How does a protein grip a surface that is oily in the middle and acidic around the edge? This site on DctD, a C4-dicarboxylate transport transcriptional regulatory protein from Zetaproteobacteria, sets phenylalanine, leucine and proline beside aspartate and glutamate. A binder has to cover the nonpolar groups while leaving the charged ones either water or a suitable partner.

The target sequence: MPIYIVDDNSDLSEFLSCLLTDIGYTTHSFSHPSDAIAHMQKTRQKPSILITDYNLPAMNGFELHLKALSLFENIKTIVISGRNVSEKIGKLHFLQKPFSPDEIAQLIQSIKTNDE

The starting binder, a 121-residue nanobody: QVQLQESGGGLVQAGGSLRLSCTTSGQISRFLILSWFRQAPGEEREFVGAIRLSDGSTDYADSVKGRFTISRDNAKNTFYLQMNSLKTEDTAVYYCARRYEYEGVQYIQVWGQGTQVTVSS

A model of the two together, with the target as the first chain:
């Protein structure tokens, strides 16, 4: 199951895709949340992790998480943002920009280990 | 996981030349730094040189400056180490590596398997 990356910042999205692919993950990147939802619907495959920016066109990352929940149970979501939005995203995982590669890699490994 | 494969190692006489190749799977991105390292028996792995894909800039260890050149072939996911004026001290296992740089911070390094270079007198 691929990791989804949803961020309208193309530099960060490309960087995350390259980073995660190099350490062994399959990724799909989307600049618009509607494209991510459409891809989930088309493939009928749950993303292993949804990584989303909080600020997106048309909706925020928490709203994207809720839309993904309408398609699949138990969506694992990491929200990233330049501001601390942890109080706005419930119990979802949060990384504040800037973050180190160790932080995101360790968080992903933690999520996948607990899911096993 | 990304894999790197070195080739082109072998035996060469001092003063000679050899070109190493490294092919990489995975995406080629402007965020990549592609590097060569080497390790002689009983020594720690040492930096040889690197190329930053964002601007093509190169950096070399003092011991190889002017003798070794890193280049890349964008179309083939391949980068090279041209080694000229080889010395017996250049005998080592040579490794290629890739890592990322984003906003000035470098992290995550993936290693190749290594290729032996032996320089005889």
């Amino acid at each position: 199951m691929p990791i989804y990356i949803v961020d309208d910042n193309s530099d960060l999205s490309e960087f995350l895709s390259c980073l995660l692919t190099d350490i062994g993950y399959t990724t799909h990147s989307f600049s618009h949340p509607s494209d991510a939802i459409a891809h989930m619907q088309k493939t009928r495959q749950k993303p292993s992790i949804l990584i989303t920016d909080y600020n997106l066109p048309a909706m925020n990352g928490f709203e994207l998480h809720l839309k993904a929940l309408s398609l699949f149970e138990n969506i694992k979501t990491i929200v990233i943002s330049g501001r601390n939005v942890s109080e706005k995203i419930g119990k979802l995982h949060f990384l504040q920009k800037p973050f180190s590669p160790d932080e995101i890699a360790q968080l992903i490994q933690s999520i996948k280990t607990n899911d096993e | 996981q990304v894999q790197l494969q070195e080739s082109g190692g072998g035996l060469v006489q001092a003063g000679g030349s050899l070109r190493l190749s490294c092919t990489t799977s995975g995406q080629i991105s402007r965020f990549l730094i592609l590097s060569w390292f080497r390790q002689a028996p009983g020594e720690e792995r040492e930096f040889v040189g690197a190329i930053r894909l964002s601007d093509g800039s190169t950096d070399y260890a003092d011991s190889v400056k002017g003798r070794f050149t890193i280049s890349r072939d964008n179309a083939k996911n391949t980068f090279y180490l041209q080694m000229n004026s080889l010395k017996t001290e250049d005998t080592a296992v040579y490794y290629c590596a890739r890592r990322y740089e984003y906003e000035g911070v470098q992290y995550i390094q993936v290693w190749g398997q290594g290729t032996q270079v032996t320089v005889s007198s």

Every structure and binding change here is computed by a model, not measured. Numbering runs sequentially along each chain and follows no antibody convention.

The nanobody meets the target mainly through two loops, CDR1 and CDR3. Each design makes one replacement in the template, which is the best design so far.

Is V105R expected to sacrifice binding strength?

Prediction: No, strength improves. The binder's Val105, in CDR3, has no steady contact with the target, whereas arginine reaches Pro98 in a target loop. Its longer side chain probably helps by supplying extra packing surface, even though the binder's Tyr107 loses contact with target Phe15. V105R joins the template.

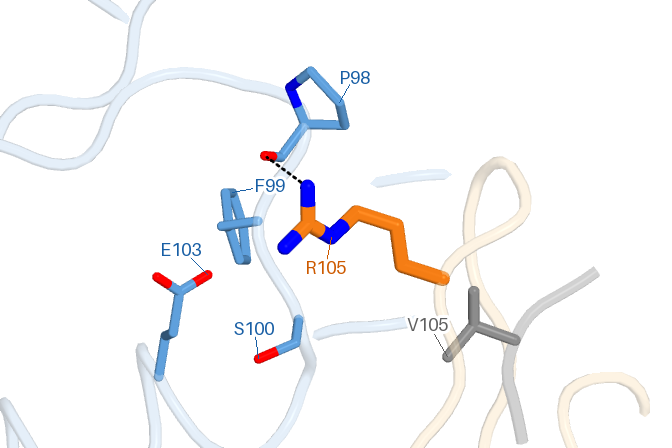
V105R, with the old side chain in gray, the new one in orange, and target Pro98, Phe99, Ser100 and Glu103 in blue. In every panel, a dashed line is a polar contact in that particular model; the description keeps to bonds found in a majority of the models.

Can G26D be regarded as beneficial for engaging the target?

Prediction: No, it is detrimental. Gly26 in CDR1 only grazes the target's Asp22. Aspartate puts a second negative charge near that carboxylate, so repulsion is the likely cost. The template keeps glycine.

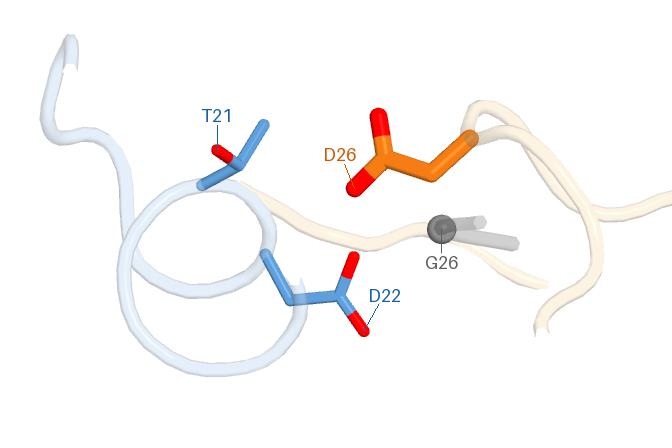
G26D beside target Thr21 and Asp22.

Compared with the template, does the Y107W design have improved modelled binding?

Prediction: No, binding is on a par. In this template, Tyr107 of CDR3 rests against target Leu19, Pro101 and Asp102. Tryptophan keeps Pro101 and exchanges the others for Phe15 and Ser100. The larger ring seems to trade one set of contacts for another of similar worth, and it is not adopted.

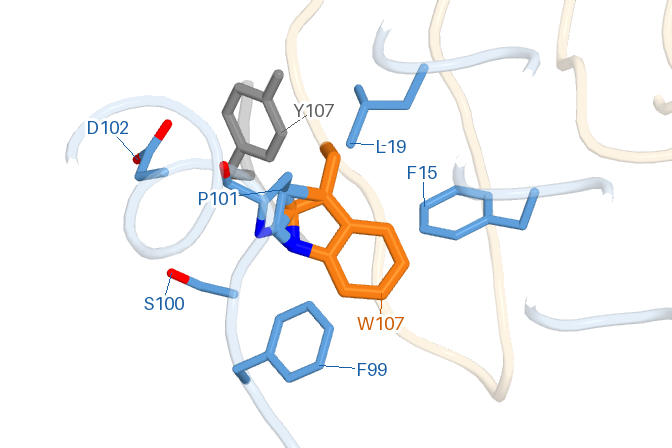
Y107W among target Phe15, Leu19, Ser100, Pro101 and Asp102.

Which word fits the computed binding of the R98K design, stronger or weaker?

Prediction: Neither; it is about equal. Arg98 in CDR3 forms a salt bridge with target Asp22, and so does lysine. Either positive group appears able to do this job. Arginine stays.

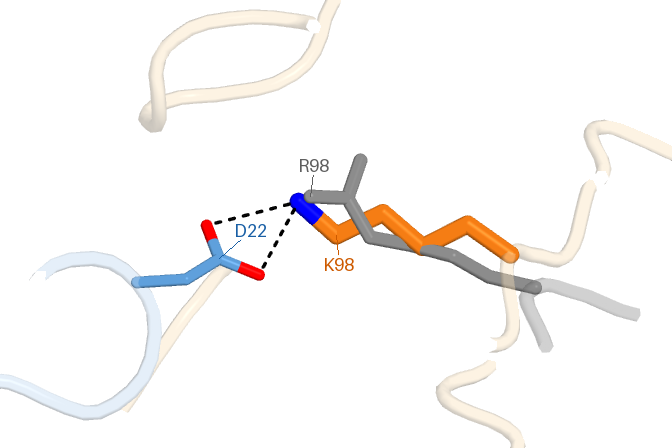
R98K next to target Asp22.

Might the R30F design be expected to bind more poorly?

Prediction: Yes, far more poorly. Arg30 in CDR1 makes salt bridges to Asp11 and Glu14 on a target helix. With phenylalanine, the model cannot place the nanobody reliably, so there are no new contacts to read. An uncharged ring presumably has little to offer these acids, and the design is set aside.

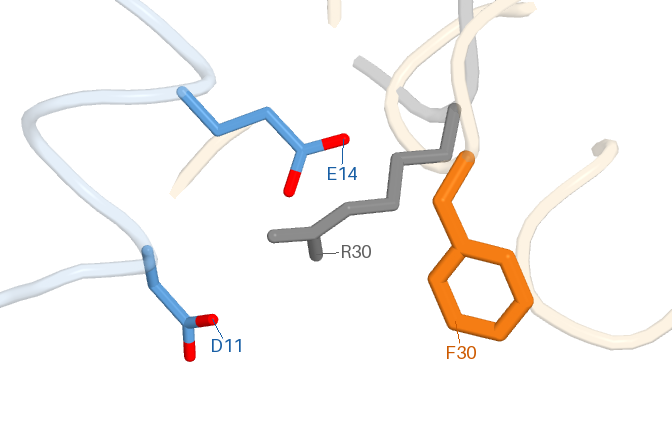
R30F with target Asp11 and Glu14.

Does Q109H give up any predicted binding strength?

Prediction: No, strength is preserved. Gln109 in CDR3 hydrogen-bonds to target Asp22, while histidine finds no lasting partner. Elsewhere, the binder's Tyr107 regains contact with target Phe15. The hydrogen bond may be worth little, or the regained packing may offset its loss. The template is unchanged.

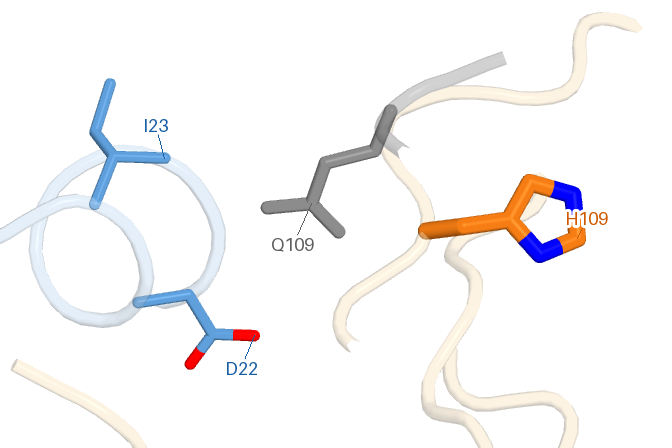
Q109H near target Asp22 and Ile23.

Can R30L be counted as a benefit to target engagement?

Prediction: No, it is highly detrimental. Leucine cannot form the salt bridges that join the binder's Arg30 to target Asp11 and Glu14, and the modelled complex becomes uncertain. An aromatic and an aliphatic replacement fare alike, which points to the lost charge pairing as the problem. Arg30 is kept.

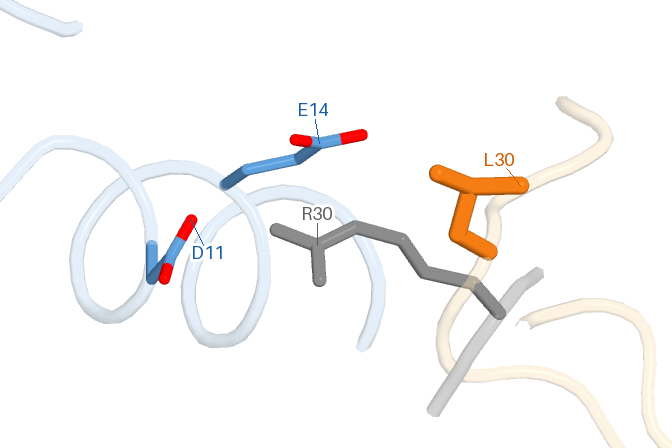
R30L with target Asp11 and Glu14.

Set against the template, does I28F improve computed binding?

Prediction: Yes, binding improves. Neither isoleucine nor phenylalanine at this CDR1 position touches the target consistently, so the contacts do not explain the gain. An effect on the loop's shape is possible, but that is conjecture. I28F is carried forward alongside V105R.

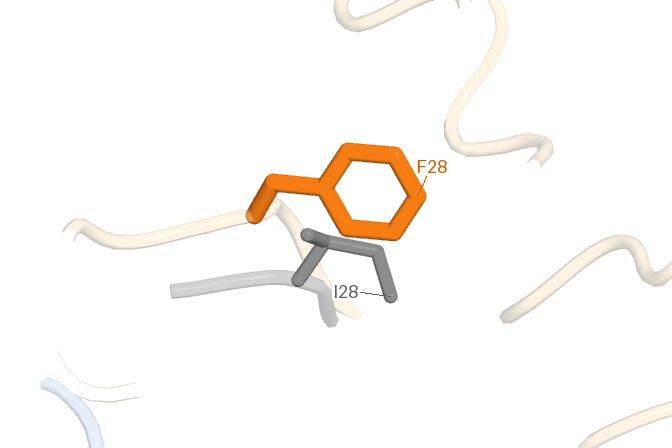
I28F, with no target residue close enough to be drawn.

Should we expect stronger or weaker binding from Y100E?

Prediction: Much weaker. Tyr100 in CDR3 lies against target Phe15, Cys18, Leu19 and Asp22, and it hydrogen-bonds to Asp22 and to the backbone of Cys18. The glutamate design has no dependable docked arrangement. Losing the ring while bringing a negative charge toward Asp22 is plausibly a double penalty. Tyrosine remains.

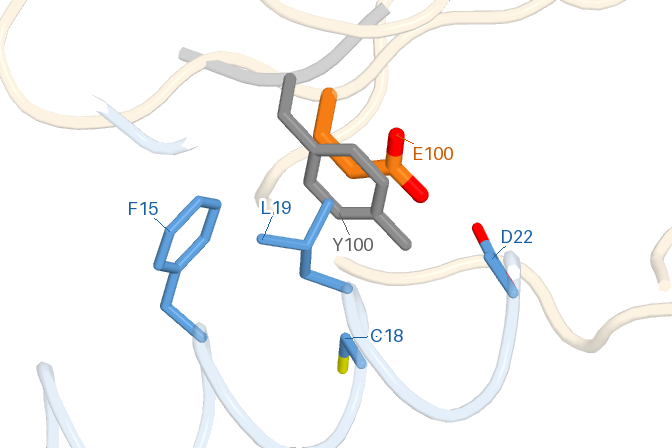
Y100E facing target Phe15, Cys18, Leu19 and Asp22.

Might F31N be expected to weaken the hold on the target?

Prediction: Yes, far poorer binding is expected. Phe31 in CDR1 leans on target Glu14 and Phe15, and with asparagine the model finds no convincing way to seat the binder. A small polar amide is probably a poor cover for the target's aromatic ring. The template retains Phe31.

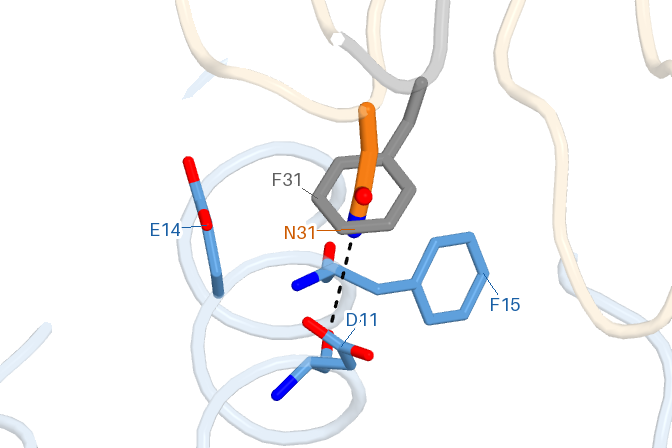
F31N beside target Asp11, Glu14 and Phe15.

Does Y100D sacrifice modelled binding strength?

Prediction: Yes, a great deal of it. The binder's Tyr100 covers the target helix from Phe15 to Asp22, whereas aspartate, like glutamate, leaves the binding geometry unresolved. Acids of either length seem ill suited to a nonpolar patch bordered by a carboxylate. The replacement is dropped.

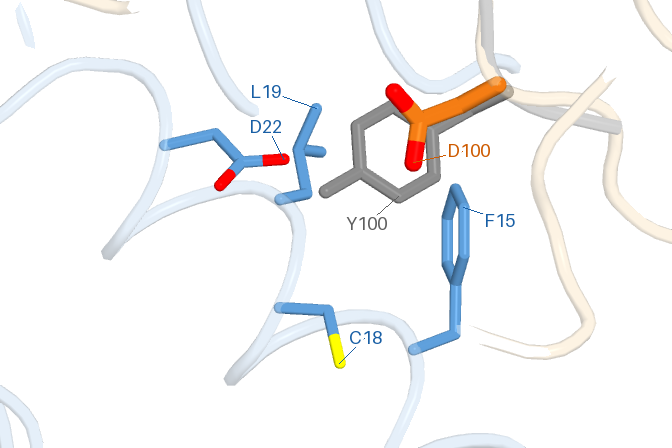
Y100D facing target Phe15, Cys18, Leu19 and Asp22.

Can Y107L be considered helpful for engaging the target?

Prediction: No, it is detrimental. In the current template, the binder's Tyr107 sits against target Ser100 and Pro101. Leucine touches Pro101 and Asp102, and the binder's Arg105 picks up Ser100. A branched, purely nonpolar group may sit less comfortably beside Asp102, though the contacts give no clear cause. Leucine is not carried forward.

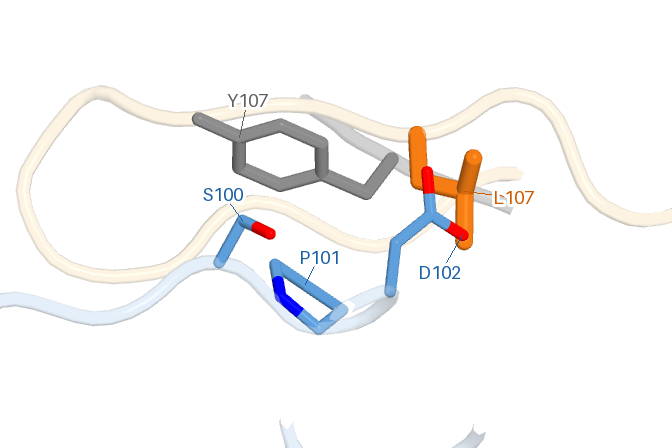
Y107L alongside target Ser100, Pro101 and Asp102.

Relative to the template, is the Y100T design predicted to bind better?

Prediction: No, binding declines. Threonine only brushes target Phe15, Cys18, Leu19 and Asp22, where tyrosine packs closely and makes hydrogen bonds. The decline is milder than with either acid, suggesting that losing the large side chain is one cost and adding negative charge is another. Tyr100 stays in the template.

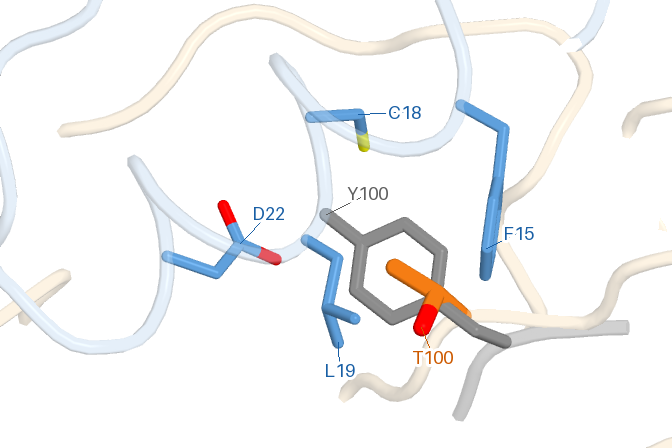
Y100T facing target Phe15, Cys18, Leu19 and Asp22.

Which describes the modelled binding of Y107S, stronger or weaker?

Prediction: Much stronger. Serine keeps tyrosine's contact with target Pro101 and gives up Ser100, while new contacts appear elsewhere. The binder's Phe31 now meets target Cys18, its Tyr100 reaches target Pro101, and its Arg105 lies against target Phe99.

A reasonable inference is that a small residue lets the surrounding loops settle closer than tyrosine, tryptophan or leucine allows. A side chain can touch the target and still be in its neighbors' way. Y107S enters the template.

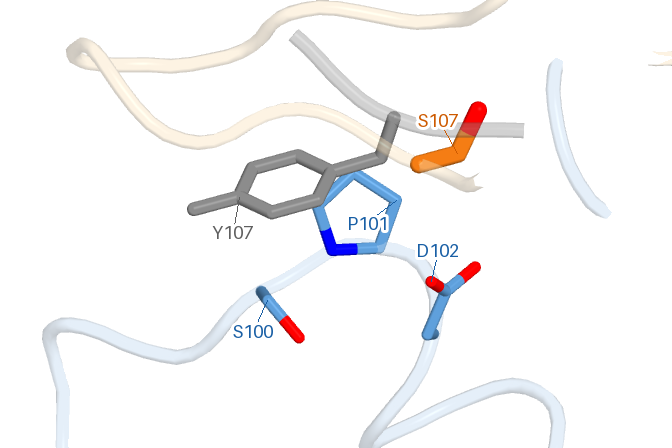
Y107S alongside target Ser100, Pro101 and Asp102.

On this new template, might F31N be expected to bind more poorly?

Prediction: Yes, poorer binding is expected. The binder's Phe31 spans target Glu14, Phe15 and Cys18, but asparagine holds only Phe15. The binder also loses the hydrogen bond from its Tyr102 to the backbone of target Leu12 and the packing of its Ile108 against target Asp102, although its Glu103 gains contact with target Pro98. The penalty is smaller than on the earlier template, perhaps because the rest of the interface now holds the nanobody in place. Phe31 is retained.

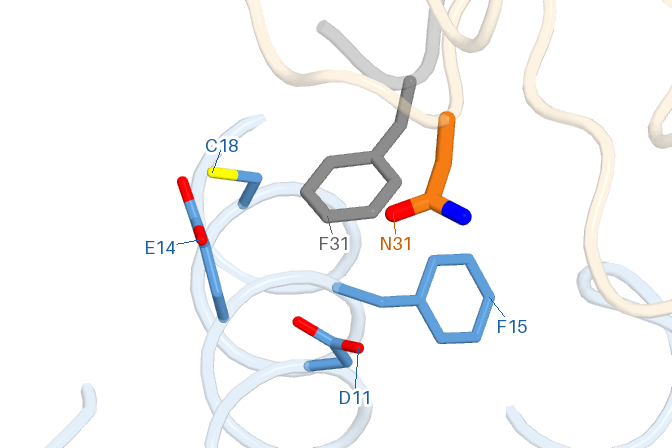
F31N beside target Asp11, Glu14, Phe15 and Cys18.

Does Y102N cost any predicted binding strength?

Prediction: Yes, strength is lost. Tyr102 in CDR3 covers target Asp11, Leu12 and Phe15 and hydrogen-bonds to the Leu12 backbone. Asparagine touches only Phe15. Its amide can form hydrogen bonds, but it is apparently too short to reach the same partner or cover the same surface. The template keeps tyrosine.

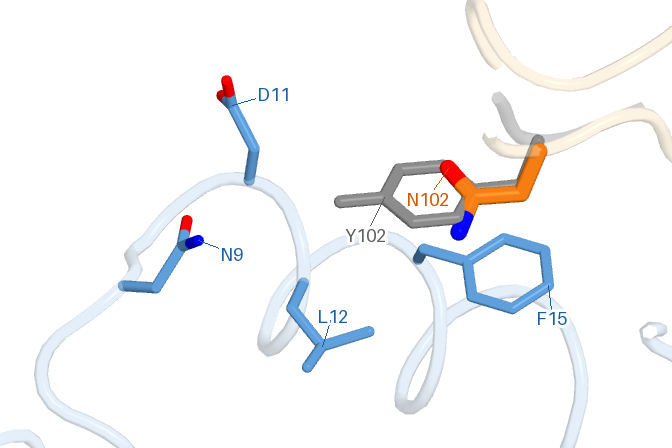
Y102N near target Asn9, Asp11, Leu12 and Phe15.

The best design overall combines I28F, V105R and Y107S. It is predicted to bind far better than the starting nanobody, and its interface is modelled with confidence.

Its sequence: QVQLQESGGGLVQAGGSLRLSCTTSGQFSRFLILSWFRQAPGEEREFVGAIRLSDGSTDYADSVKGRFTISRDNAKNTFYLQMNSLKTEDTAVYYCARRYEYEGRQSIQVWGQGTQVTVSS

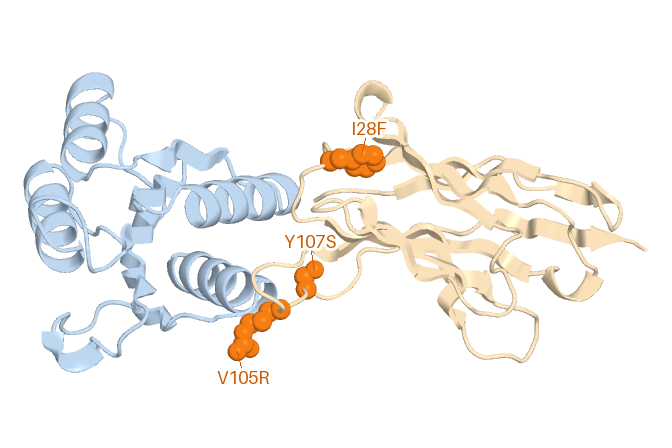
The final complex, with the target in pale blue, the binder in pale orange, and the side chains of I28F, V105R and Y107S as orange spheres.

So what does this target want from a binder? The predictions favor aromatic side chains at binder positions 31, 100 and 102, gathered around target Phe15, with the two tyrosines also hydrogen-bonding to the target's backbone. At the acidic edge they favor positive charge: arginine at binder position 30 for target Asp11 and Glu14, and either arginine or lysine at binder position 98 for target Asp22.

Facing the target's stretch from Pro98 to Pro101, the preferred pairing is a long arginine at binder position 105 and a small serine at 107. Phenylalanine is also favored at binder position 28, for reasons the contacts do not reveal. The predictions argue against acids near target Asp22, nonpolar replacements for the binder's Arg30, small polar groups in place of the central rings, and bulk at binder position 107.